Q: The target is a RelE-family toxin from Lactobacillaceae.

Target sequence: MEVNFYQAGCKNFFKKHVQQTDLIKSRITAAIDQERLTGMSKVKLASRHRVNGCPVYEFRLNLGKIGSARLAFTVANEQATVYFISSKLQKSSFSHDVERIIEKIC

Starting nanobody: EVQLVESGGGLVQPGGSLTLSCAASGFTISSYVSAWYRQAPGKKRELVAGIYSSGRKYYMDSVKGRFTISRDNAKNSVYLQMNSLRAEDTAVYYCATFELRPTEGGYEVALDLWGQGTLVTVSS

A: Every structure and binding effect described here is predicted by computation rather than measured.

Q: The first round tries G106Q in the binder's CDR3, numbering sequentially along each chain. What happens?

A: It is expected to hurt badly. G106 lightly touches target K42, F59 and R60, and with glutamine the binder has no reliable pose. The loop may need glycine's small size or backbone freedom.

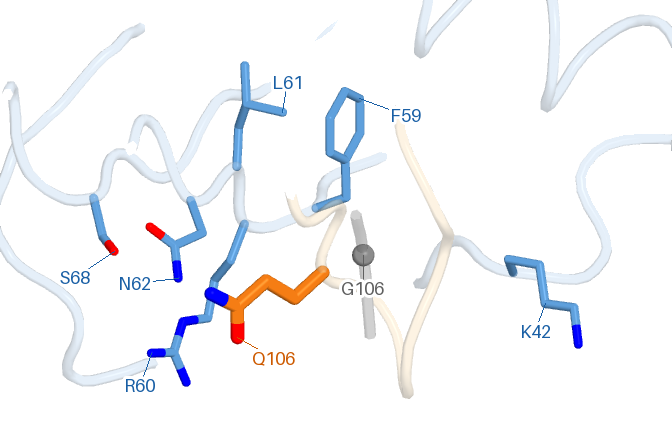
G106Q, with the old residue gray, the new orange, and target residues, including K42, F59 and R60, blue. The close-ups each come from a single predicted structure, whose polar contacts are dashed; a bond that most other predictions lack is treated as absent in the text.

Q: What about S34T/S54G, in CDR1 and CDR2?

A: Little change is expected, so the parent sequence stays. Neither position holds a steady target contact before or after. Binder R56 gains a salt bridge to target D33, while packing against target L37 is lost.

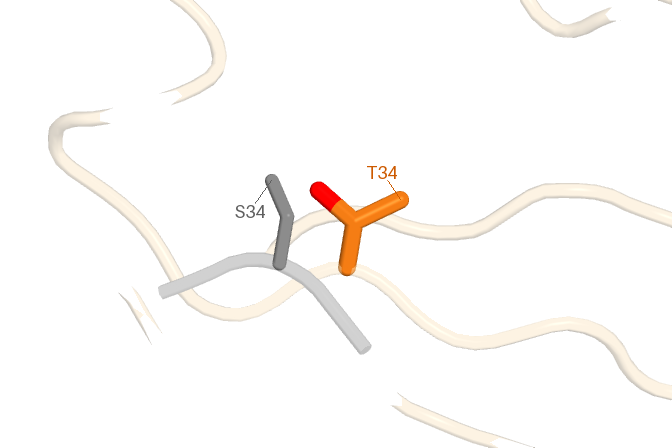
S34T, with no target residue close enough to show.

Q: And isoleucine in CDR3, G106I?

A: This is expected to hurt greatly. Glycine's light contacts again give way to an uncertain pose. Since polar and hydrophobic replacements fare alike, space or backbone shape probably matters more than polarity.

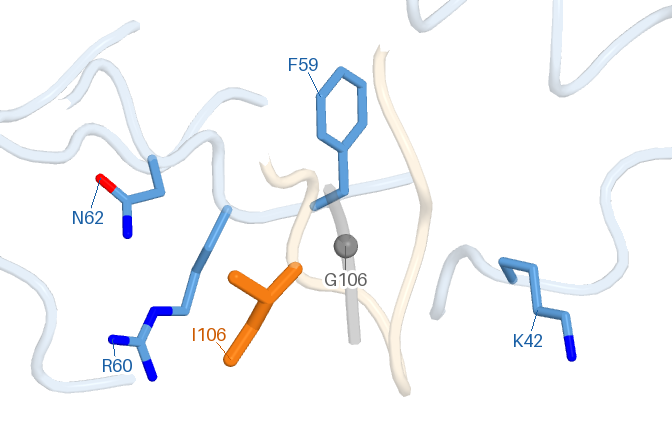
G106I beside target K42, F59, R60 and N62.

Q: How does T103I/G105D/L111N, all in CDR3, fare?

A: It is expected to help, and becomes the parent sequence. D105 keeps glycine's backbone hydrogen bond to target R60, packs against that residue, and adds a salt bridge to target R70. I103 turns a glancing contact with target K42 into a backbone hydrogen bond, while position 111 stays off the interface. An acid plausibly suits this basic patch, though no substitution is isolated.

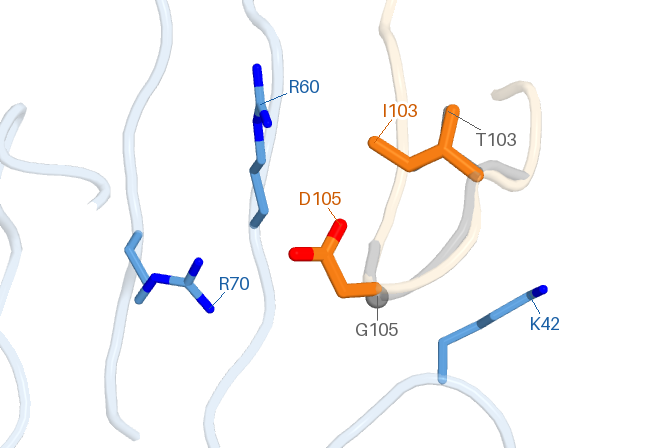
G105D and T103I with target K42, R60 and R70.

Q: What does I29L/K57L do in CDR1 and CDR2?

A: The pair is expected to help and is carried forward. Neither position has a steady target contact in either form, so the contacts do not explain the gain.

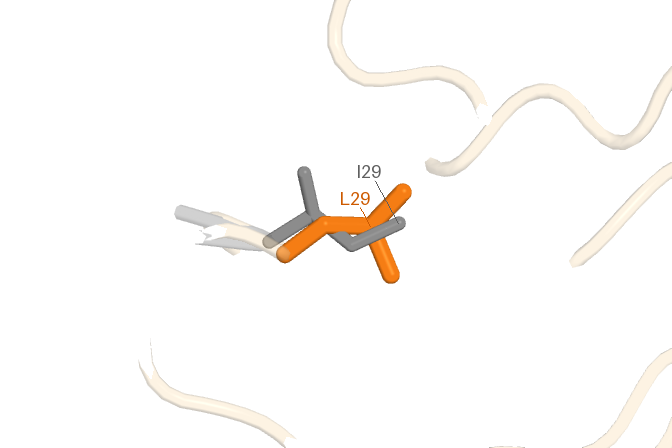
I29L, with no target residue near enough to draw.

Q: What if a CDR3 acid is shortened, with E104D?

A: That is expected to be neutral, and it is not kept. Both side chains carry the same charge, and either residue only brushes target K42.

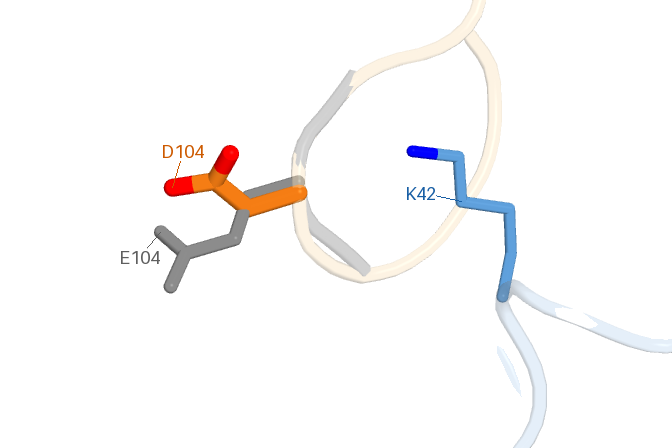
E104D next to target K42.

Q: And a charge reversal in CDR3, E99R?

A: It is expected to help, and joins the parent sequence. Neither residue steadily contacts the target. Elsewhere, binder L47 gains packing on target D22, and binder Y107 loses it on target A31 and F59. These shifts offer no clear explanation, so the effect may be indirect, perhaps through loop shape.

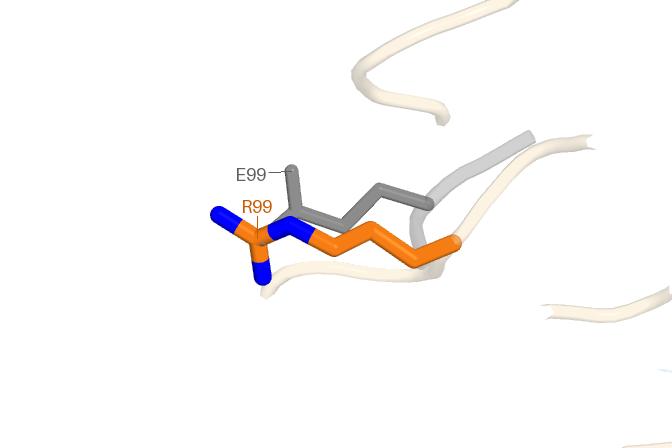
E99R, with no target residue within drawing range.

Q: What comes of S54G/L57K/D105G?

A: Together they are expected to hurt severely. In the parent sequence, S54 now hydrogen-bonds to target D33 and packs against L37, and glycine does neither. G105 retains the backbone bond to target R60 but loses the packing there and the R70 salt bridge. Position 57 remains out of contact. Either set of losses could contribute.

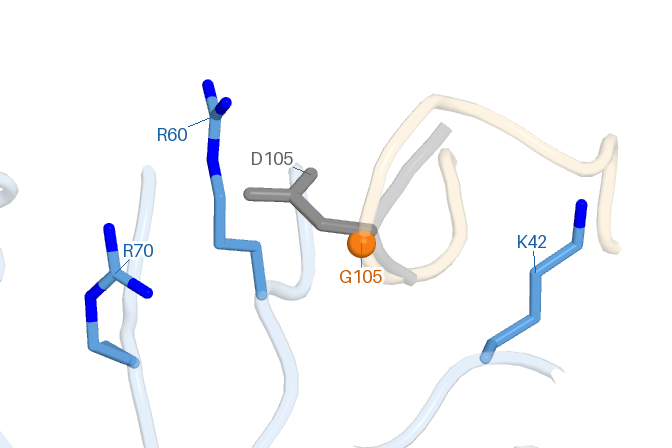
D105G with target K42, R60 and R70.

Q: How about S54E/L100Y/G106E?

A: This round is expected to hurt greatly, leaving no dependable pose. It puts an acid where serine bonds to target D33, and a bulky ring where leucine fits against target A30, A31 and Q34. It also replaces G106, which could be enough, judging by the earlier single substitutions.

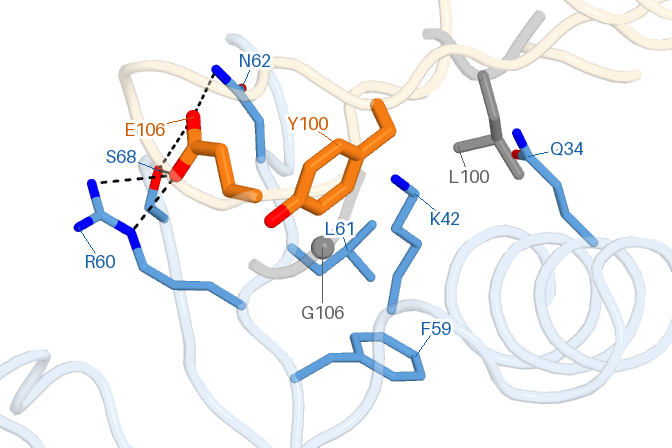
G106E and L100Y among target residues including Q34, K42, F59 and R60.

Q: And R56G/L100H, in CDR2 and CDR3?

A: The pair is expected to hurt badly. R56 normally pairs with target D33 and rests against M1, while L100 covers the target helix around A30. Glycine removes the charge, histidine brings polarity to a largely nonpolar spot, and the binder can no longer be placed with confidence.

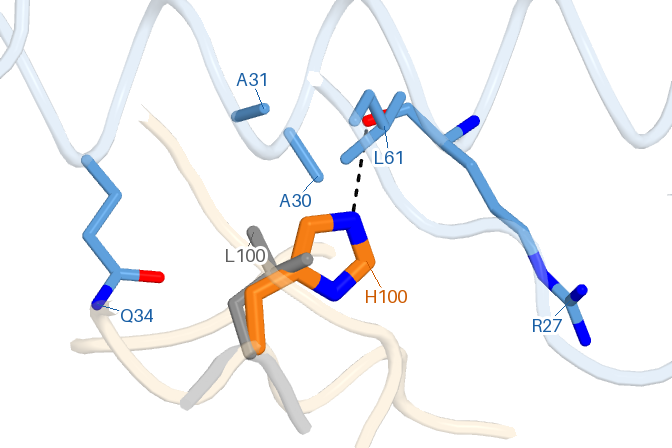
L100H near target R27, A30, A31, Q34 and L61.

Q: What does R56N/D112K do?

A: It is expected to hurt. N56 still reaches target D33, but with a hydrogen bond in place of a salt bridge. In CDR3, K112 replaces the salt bridge to target R27 with a like charge beside it. Poorer charge matching is the likely cause, although some packing on target L23 and L37 also goes.

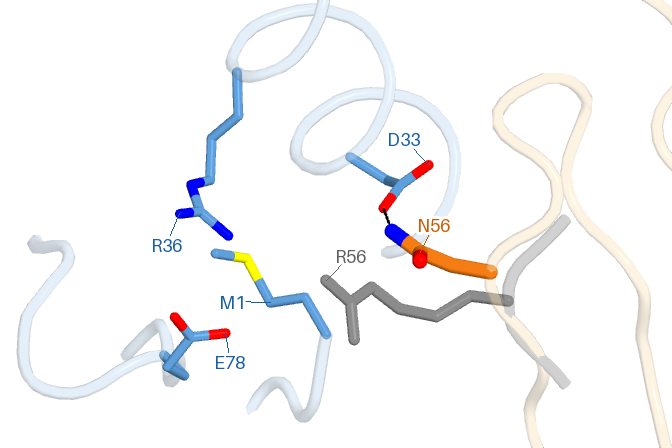
R56N with target M1, D33, R36 and E78.

Q: Next is S54G/R99E/I103T. What is the prediction?

A: These are expected to hurt a great deal. G54 loses the hydrogen bond to target D33 and only skims L37. T103 keeps the backbone bond to target K42, so that bond does not require isoleucine. E99 makes no steady contact but undoes an earlier gain, and binder D105 loses its salt bridge to target R70.

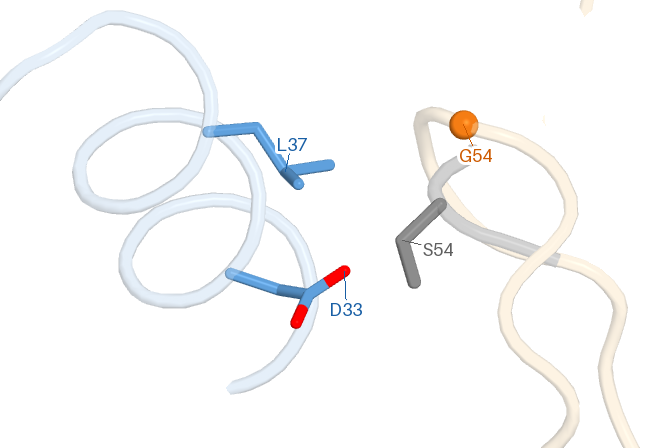
S54G beside target D33 and L37.

Q: What about Y52I/Y107R/V109Y?

A: The combination is expected to hurt severely, with no convincing pose. In the parent sequence, Y52 of CDR2 lies against target T29 and A30, Y107 against target Q34, E35 and K42, and V109 against target R27 and L63. The latter two also pair their backbones with the target strand at R60 and N62. Changing their shape and charge may disrupt that pairing along with the packing.

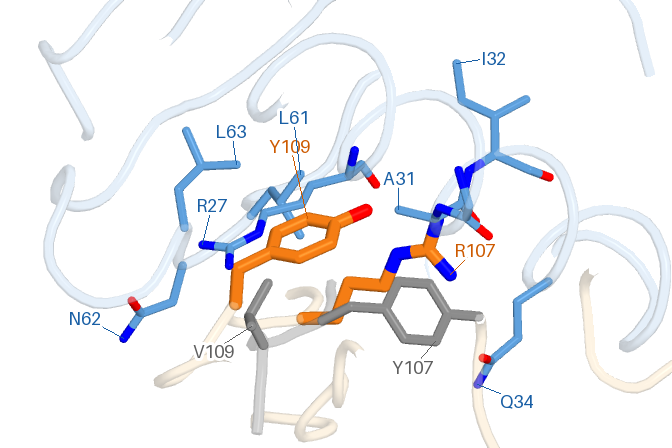
Y107R and V109Y laid onto the earlier design's pose, near target residues including R27, Q34, N62 and L63.

Q: And S53T/L100V/E104D/A110V?

A: This set is expected to help, and all four enter the parent sequence. V100 keeps leucine's contacts with target A30, A31 and Q34 using a smaller nonpolar side chain. T53 and V110 make no steady contact, and D104 still grazes target K42. Binder Y52 gains a hydrogen bond to target S26, and Y107 regains target A31 and F59, while S54 loses its hold on target D33 and L37. The binder may sit better, but no one substitution can take the credit.

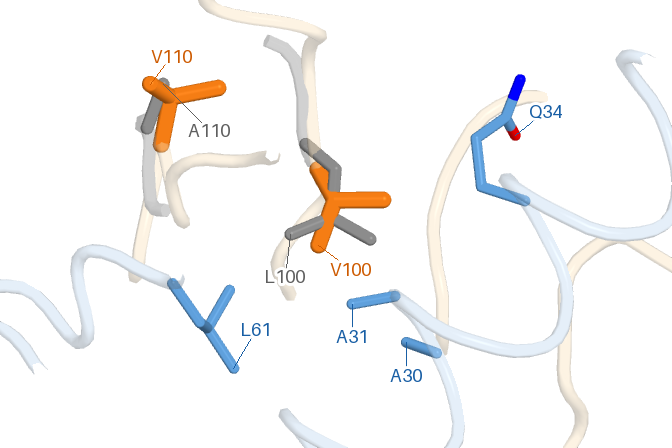
L100V and A110V with target A30, A31, Q34 and L61.

Q: How does S54G/R99E/P102G turn out?

A: It is expected to hurt greatly. These positions touch the target lightly at most, before and after, and binder V109 loses its packing on target L63. Contacts explain little here. Reverting R99 or loosening CDR3 by trading proline for glycine may matter.

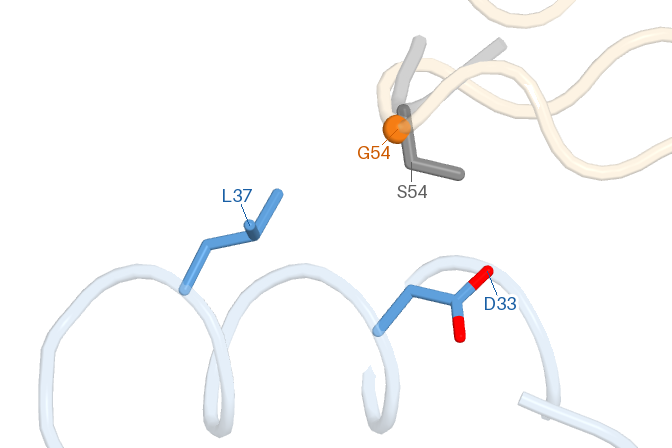
S54G with target D33 and L37 nearby.

Q: What about Y52W/R56Q/F98Y/Y107I?

A: They are expected to hurt badly, and no reliable pose remains. Tryptophan lacks the hydroxyl of Y52, a residue that bonds to target S26, and glutamine lacks the charge that pairs with target D33. Y98 adds a hydroxyl where phenylalanine meets target R27 and A30. Isoleucine cannot match Y107's broad ring or its hydrogen bonds to target E35 and T38. Their separate costs are unknown.

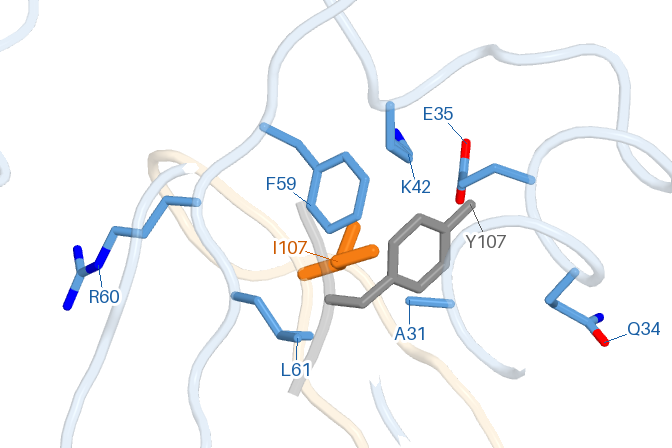
Y107I among target residues including A31, Q34, E35, K42 and F59.

Q: And V109L on its own?

A: The substitution is expected to hurt, so valine stays. Leucine keeps the packing on target R27 and L63 and the backbone bond to N62, and binder D105 even gains a salt bridge to target R60. The contacts do not explain the loss. Valine's branching near the backbone may better favor a strand shape.

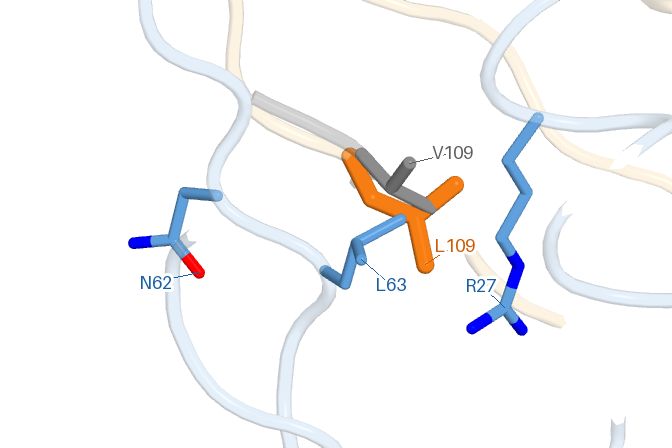
V109L with target R27, N62 and L63.

Q: Which design is best overall?

A: It carries I29L/S53T/K57L/E99R/L100V/T103I/E104D/G105D/A110V/L111N. Together these are expected to help greatly relative to the start, and the interface is confidently predicted.

Final nanobody: EVQLVESGGGLVQPGGSLTLSCAASGFTLSSYVSAWYRQAPGKKRELVAGIYTSGRLYYMDSVKGRFTISRDNAKNSVYLQMNSLRAEDTAVYYCATFRVRPIDDGYEVVNDLWGQGTLVTVSS

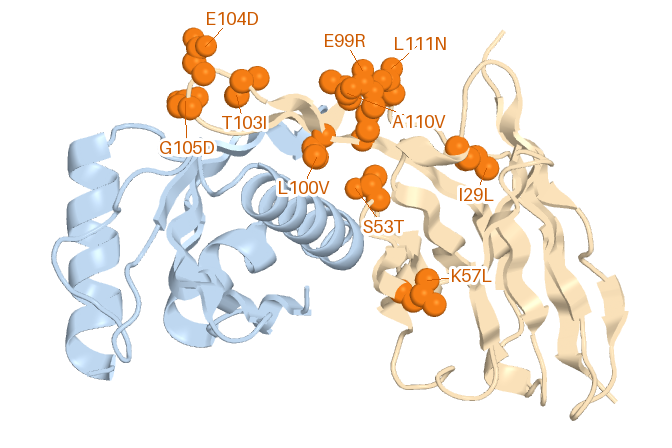
The final complex, with the target pale blue, the binder pale orange, and side chains that differ from the start as orange spheres.

Q: What does this target want from a binder?

A: The predictions favor a CDR3 whose backbone pairs with target R60 and N62 through binder positions 105, 107 and 109, with glycine at 106, tyrosine at 107 and valine at 109. Against the target helix, they favor aromatic rings at binder 52 and 98 and a compact nonpolar side chain at 100. Opposite charges surround this core: binder D105 with target R70, D112 with target R27, and R56 with target D33. Binder R99 is favored despite having no steady contact.

They argue against adding a side chain at 106, enlarging 109, or returning 99 to glutamate. Less certainly, because those substitutions come in groups, they disfavor bulky or polar rings at 100, replacing Y107, and removing or reversing the paired charges.